The starting design was a nanobody modelled against helices of the flagellar biosynthesis protein FlgN from Planctomycetaceae, with all three CDR loops at the interface. Every structure and binding effect described here was inferred by computation, not observed in an experiment.

Target sequence: MTANQPAEYLAFFKHRCEHCQILLALSEQQQAAISENQLDELLSIIGRKQRVLTLMEDTKREQPALWENWQTDREGLDSETRQRCEQYLAETESLLASLVQLEQQGTDQLKKNRDHTQAELQQISRSMKANDAYYDQGESPTHRFLDVGR

Starting nanobody: QVQLVESGGGLVQPGGSLRLSCAASGSDFILSVMGWYRQAPGKQRELVAHILSYGITDYADSVKGRFTISRDNAKNTVYLQMNSLKPEDTAVYYCNERNLELALDGDAGDDEYNSWGQGTQVTVSS

Modelled complex:
Amino acid sequence: MTANQPAEYLAFFKHRCEHCQILLALSEQQQAAISENQLDELLSIIGRKQRVLTLMEDTKREQPALWENWQTDREGLDSETRQRCEQYLAETESLLASLVQLEQQGTDQLKKNRDHTQAELQQISRSMKANDAYYDQGESPTHRFLDVGR
Amino acid sequence: QVQLVESGGGLVQPGGSLRLSCAASGSDFILSVMGWYRQAPGKQRELVAHILSYGITDYADSVKGRFTISRDNAKNTVYLQMNSLKPEDTAVYYCNERNLELALDGDAGDDEYNSWGQGTQVTVSS
């Protein structure tokens, strides 16, 4: 019999599954905020996700024996407890796959939003140049440092 | 403020079926574990079933195989299909909403992440 109790494994995997469900729900809200160009809401969602990720890392760090011993200990669990743990693990894997996909979609949309904004700024700059040429033929473009494309 | 409205209770004969519904409003439903609890006269409230937002269901042993919990996240509604009803299933059934994100906050009180409906009576008798 291992040092870890069957209930400890079940709780550990259940909580990880619940944390991933929170992250997925927040990432769906994030996608909506990106699509609606809601910057304040997007920043709020990112902070909420970071808090969940920090908690998951803290839990894993505080209970390393559960994570490290699972492969060995699962063979000694009763059939019902092992099946429930493996069900939580399979669901967690599915949620993580969905999360990766949503994060890529969000990144792609943010890139598109940035490119659109840059094109608008270029159009405004061309209009200002035409205006300057009308009023004053001697002006050269003012060059300044902008950090807009990181 | 979360509001939970149960419906679908009633009187039914042993072996019969009922379907309970719980409509949630004011809730961040997709962040929540939804559940059904019941309380018979003179007894403490007990869990019947709960369902996590993207997956796993869990049932009390006394109802496994007879009851099915489900949820419709687009309608903010949770259901309990109750088949093969027995007299011992007689109780007031309460819908519960537990917000997983708020429950992580160490400063949140129990009533900030748990919400309850007013209950619906289920009576199984001949």

Residues are numbered sequentially along each chain, not by an antibody scheme. CDR1 lay against the target's Ile22 and Ala25. CDR2 reached from target Gln21 across to Tyr88 and Glu91, with its Asp58 forming a salt bridge to target Arg84. CDR3 covered target Glu18, Ile22 and Leu55, and its Glu101 paired with target Arg48. This design served as the first reference, meaning the best design so far, on which each mutant was built and against which it was judged.

Asp28Asn, in CDR1, was predicted to diminish binding greatly. The aspartate had hydrogen-bonded to target Gln29, whereas the mutant could not be placed reliably on the target. Asparagine has a similar size and can still hydrogen-bond, which suggested that the negative charge mattered.

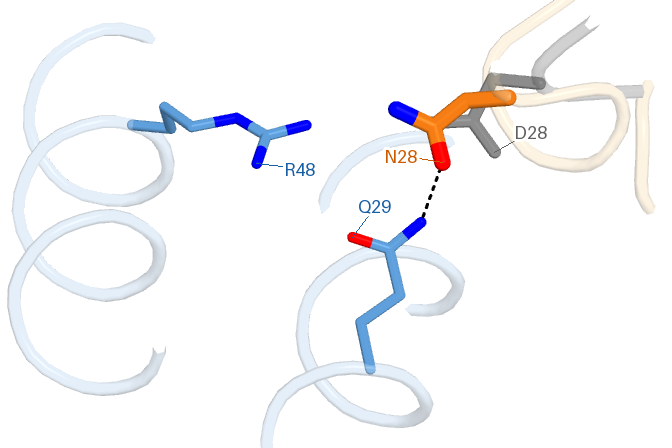
Asp28Asn near target Gln29 and Arg48, with the old side chain in gray, the new one in orange and target residues in blue. Each close-up shows one of several predicted models, with close polar atoms joined by dashes; a bond that most other predictions lack is treated as absent in the text.

With Tyr54Arg in CDR2 and Leu104Ser in CDR3, computed binding went up. Tyr54 had rested on target Gln21, Leu24, Ala25 and Leu95 and hydrogen-bonded to Glu28. Arginine stayed against Gln21 and Leu24 and formed a salt bridge with Glu28, a sensible fit for a long side chain with a positive tip. Ser104 gave up the leucine's packing on target Ile22 and Leu55 and only grazed His15 and His19. The nanobody also shifted, so neither mutation could be credited alone. Both entered the reference.

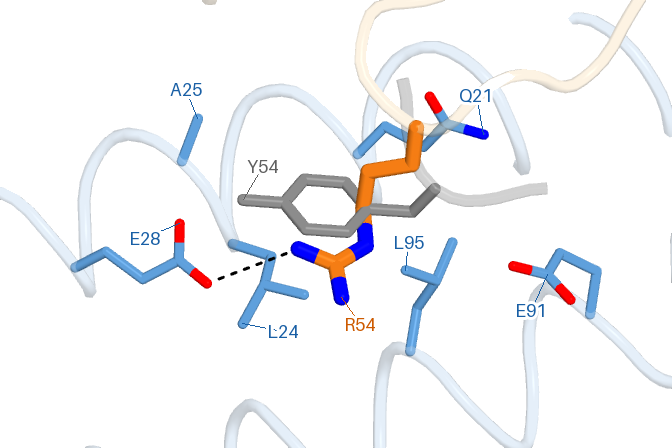
Tyr54Arg among target Gln21, Leu24, Ala25, Glu28 and Leu95.

Ile56Phe in CDR2, combined with Leu100Phe in CDR3, was inferior by the score. Position 56 left target Gln21 for Gln87 and Tyr88 while keeping Glu91. Phe100 retained target Glu18 and His19 but lost Ile22, and the binder's Asp58 lost a salt bridge to target Lys14. Those losses may have outweighed the new packing.

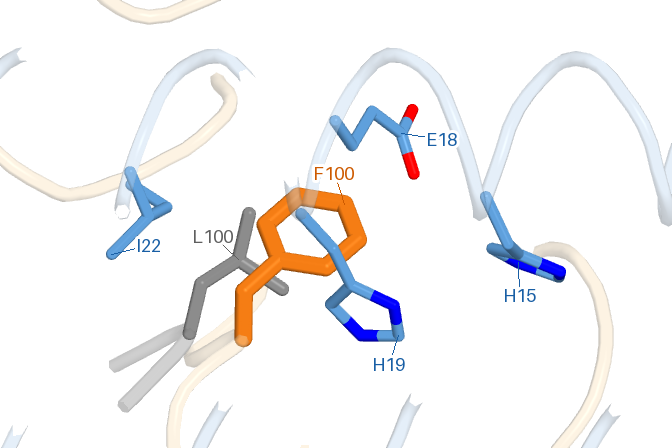
Leu100Phe beside target His15, Glu18, His19 and Ile22.

Ile56Phe alone was predicted to destabilize the complex. The ring again met target Gln87, Tyr88 and Glu91, but CDR3 lost backbone hydrogen bonds to target His19 and Glu18, along with the salt bridge from its Asp107 to target Lys14. A larger side chain in one loop apparently carried a cost in another.

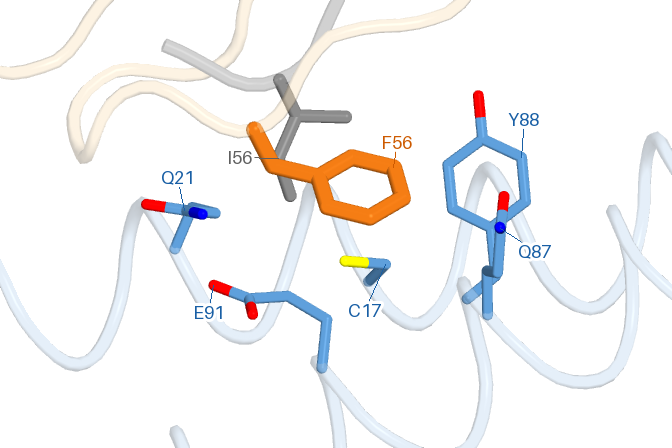
Ile56Phe with target Gln21, Gln87, Tyr88 and Glu91.

Pairing Val33Thr in CDR1 with Ile56Phe was predicted to boost binding. Val33 had made no lasting contact, while the similarly shaped threonine lay against target Glu18 and hydrogen-bonded to it. Phe56 made the same contacts as in the previous mutant. The pose shifted, and the binder's Asp58 left target Lys14 and gained a hydrogen bond to Tyr88. Since Ile56Phe alone had been unfavorable, Thr33 made the difference in this pairing, plausibly through its hydroxyl group. Both mutations were carried forward.

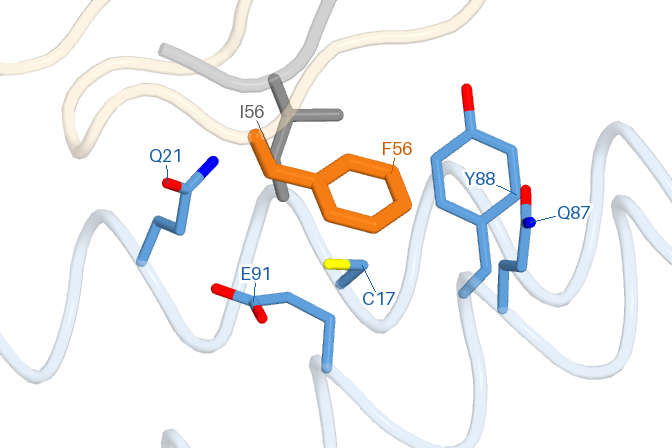
Ile56Phe and the surrounding target residues Cys17, Gln21, Gln87, Tyr88 and Glu91.

Leu100Phe with Ser104Leu, both in CDR3, left computed binding about level. Position 100 exchanged target His15 for Ile22 and kept Glu18 and His19. Where Ser104 had only brushed target Leu55, Leu104 made a backbone hydrogen bond to Arg51, but the binder's Glu101 came off target Val52. These exchanges seemed to cancel, and the reference stood.

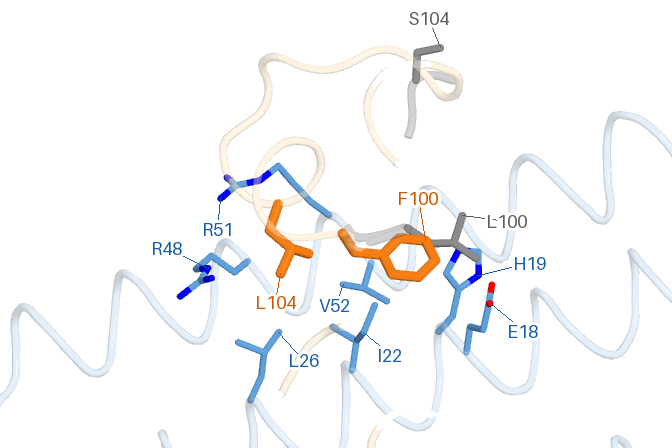
Leu100Phe and Ser104Leu with target Glu18, His19, Ile22, Arg51 and Val52.

Computed binding went down with the CDR3 pair Ser104Leu and Ala108Gly. Leucine, like serine, hardly reached target Leu55, and position 108 had no consistent partner before or after. The contacts did not explain the decline, although glycine may have made the loop more flexible.

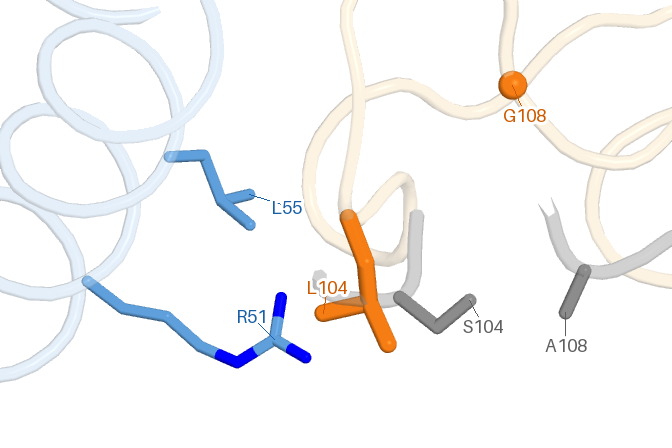
Ser104Leu and Ala108Gly shown with target Arg51 and Leu55.

The mutant carrying Asp58Asn in CDR2 and Leu100Arg in CDR3 was far inferior by the score, and no dependable pose emerged. In the reference, Asp58 had formed a salt bridge with target Arg84 and a hydrogen bond with Tyr88, while Leu100 had lain on target His15, Glu18 and His19. Removing the charge pair, crowding a long charged residue into the leucine's place, or both could have been responsible.

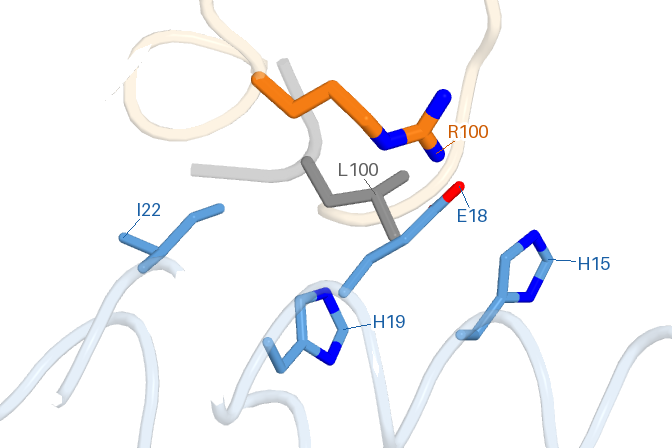
Leu100Arg with target His15, Glu18, His19 and Ile22.

Phe56Leu together with Ser104Leu was predicted to destabilize the complex severely. Leu56 reached the same target residues as the ring had, namely Gln87, Tyr88 and Glu91. Leu104 settled against target His19 and Leu55, while the binder's Leu100 lost His15 and His19. The new CDR3 leucine may have displaced Leu100, or Leu56 may have filled its site less well; the pairing left this unresolved.

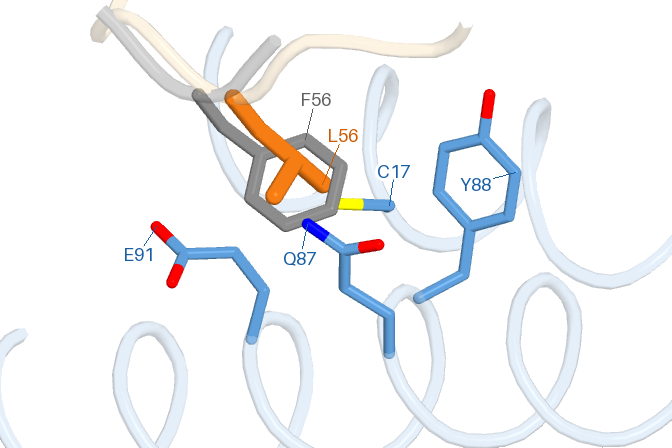
Phe56Leu beside target Cys17, Gln87, Tyr88 and Glu91.

Two CDR2 mutations, Leu52Met and Asp58Arg, were together predicted to diminish binding. Methionine kept the leucine's contacts with target Cys17, Glu18 and Gln21 and added Tyr88. Arg58 still hydrogen-bonded to target Tyr88, but it put a positive charge beside Arg84 where there had been a salt bridge. That repulsion was the likelier cause, though it was not tested separately.

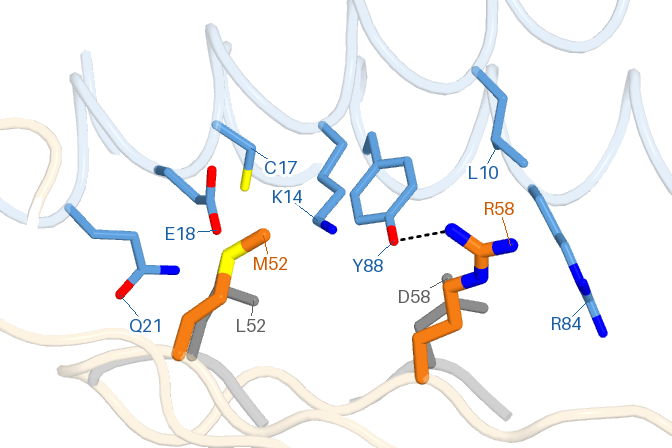
Leu52Met and Asp58Arg among target Cys17, Glu18, Gln21, Arg84 and Tyr88.

Gly55Pro, also in CDR2, sent computed binding down. Glycine had made only glancing contact with target Gln21, and proline made none that persisted. So small a loss explained little, and the rigid proline may instead have restricted the loop's backbone.

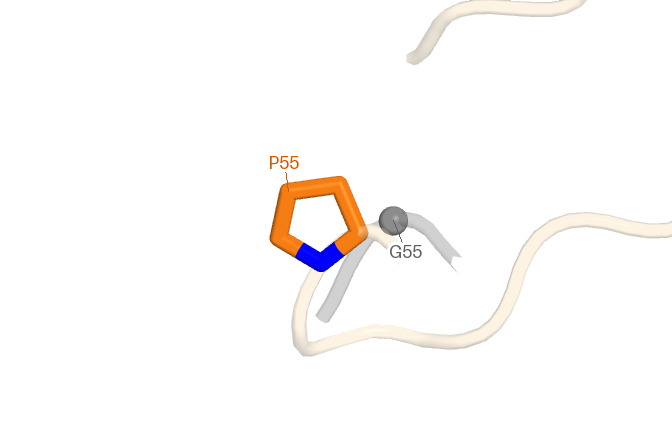
Gly55Pro, with no target residue near enough to be drawn.

Leu52Tyr was predicted to diminish binding sharply. The leucine had fitted against target Cys17, Glu18 and Gln21, and with tyrosine the nanobody's position became uncertain. The bulky ring was perhaps too large for this spot on the helix.

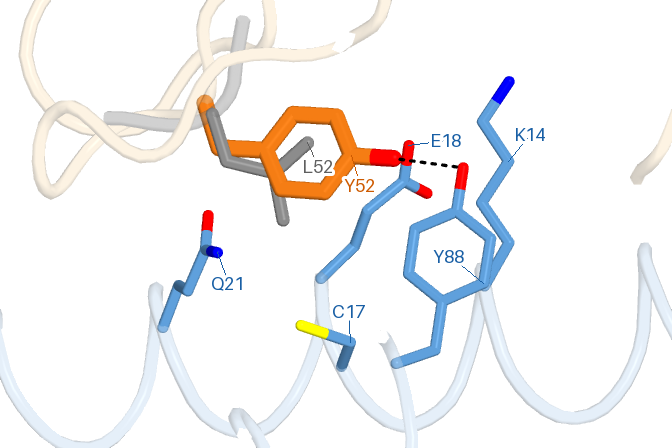
Leu52Tyr with target Lys14, Cys17, Glu18, Gln21 and Tyr88.

At the same position, Leu52Asn proved greatly inferior by the score. It too gave no trustworthy pose. A shorter, polar side chain probably could not replace the leucine's packing, so the site appeared to favor both moderate size and nonpolar character.

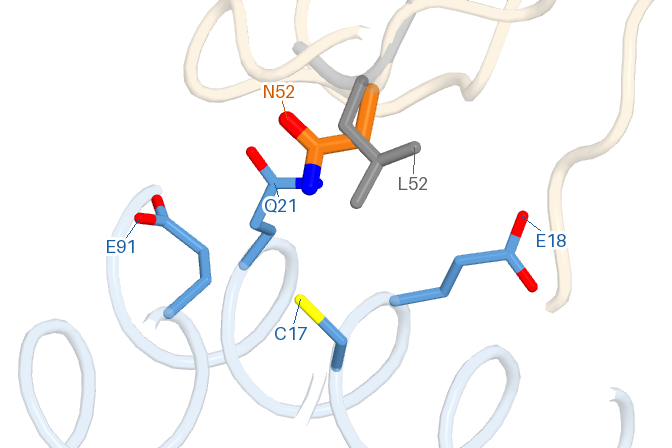
Leu52Asn laid onto the earlier design's pose, with target Cys17, Glu18, Gln21 and Glu91.

Asp105Tyr, in CDR3, was predicted to stabilize the complex. The aspartate had sat near the target's own Asp58, a like charge. Tyrosine instead nestled against target Ala11, Phe12, His15, Thr59 and Gln63 and hydrogen-bonded to the backbone of Glu8. Nearby, CDR3 gained backbone hydrogen bonds to target His15 and His19, although some contacts were lost, including the bond from the binder's Arg98 to His15. Relieving repulsion and covering new surface probably both helped, and this mutant became the reference.

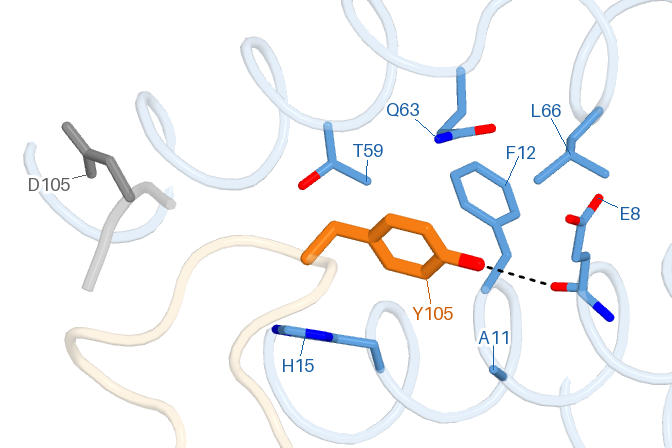
Asp105Tyr, with the old binder laid onto the new pose, among target Glu8, Ala11, Phe12, His15, Thr59 and Gln63.

When Asn99Asp and Ser104Leu were introduced in CDR3, computed binding dropped steeply. Position 99 lost its faint contact with target Ile22. Ser104 had skimmed target His15 and Leu55, whereas leucine pressed on Ile22 and Val52. The pose moved, and the binder's Leu31, Thr33 and Leu100 lost their packing on target Leu26, Glu18 and His15, respectively. Either mutation could have driven this rearrangement, and neither was kept.

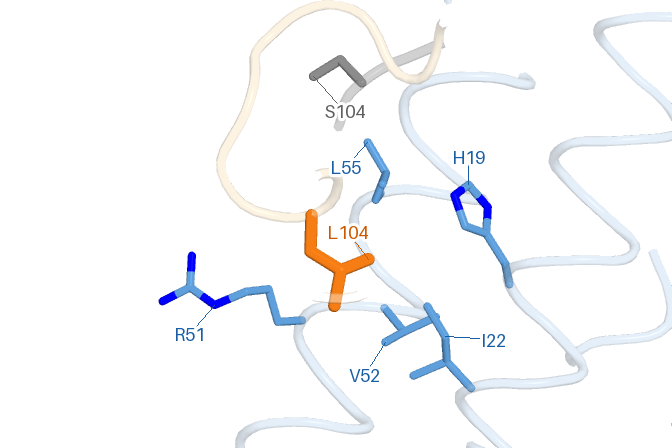
Ser104Leu, with the old binder laid onto the new pose, near target His19, Ile22, Val52 and Leu55.

The best design overall carried Val33Thr, Tyr54Arg, Ile56Phe, Leu104Ser and Asp105Tyr. It was far superior to the start by the score, and its interface was predicted with confidence.

Final nanobody: QVQLVESGGGLVQPGGSLRLSCAASGSDFILSTMGWYRQAPGKQRELVAHILSRGFTDYADSVKGRFTISRDNAKNTVYLQMNSLKPEDTAVYYCNERNLELASYGDAGDDEYNSWGQGTQVTVSS

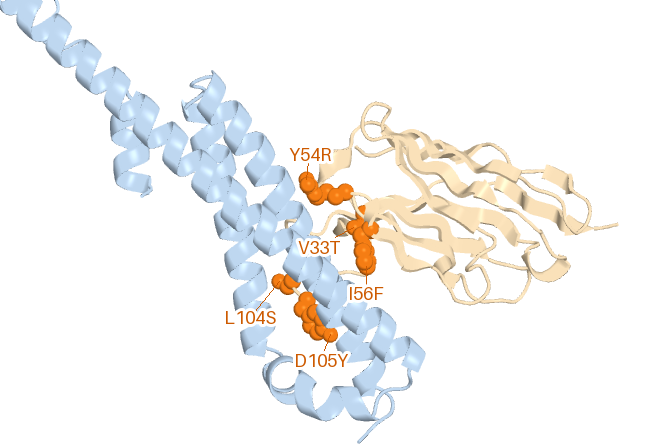
The whole final complex, with the target in pale blue, the binder in pale orange and side chains that differ from the start as orange spheres.

The predictions favored a binder that matched the charges on FlgN's helices: acidic side chains at 28 and 101 for target Arg48, another at 58 for Arg84, and arginine at 54 for Glu28. Around these, they favored a small hydroxyl-bearing residue at 33 for target Glu18, leucines at 52 and 100 against the same helix, and tyrosine at 105 on the patch around target Phe12. Phenylalanine at 56, facing target Tyr88, was favored only alongside Thr33. The predictions argued against neutralizing or reversing the acidic residues at 28 and 58, placing like charges together, putting tyrosine or asparagine at 52, and stiffening 55 with proline. Position 104 was best left as serine, since restoring leucine, always with another mutation, never raised computed binding.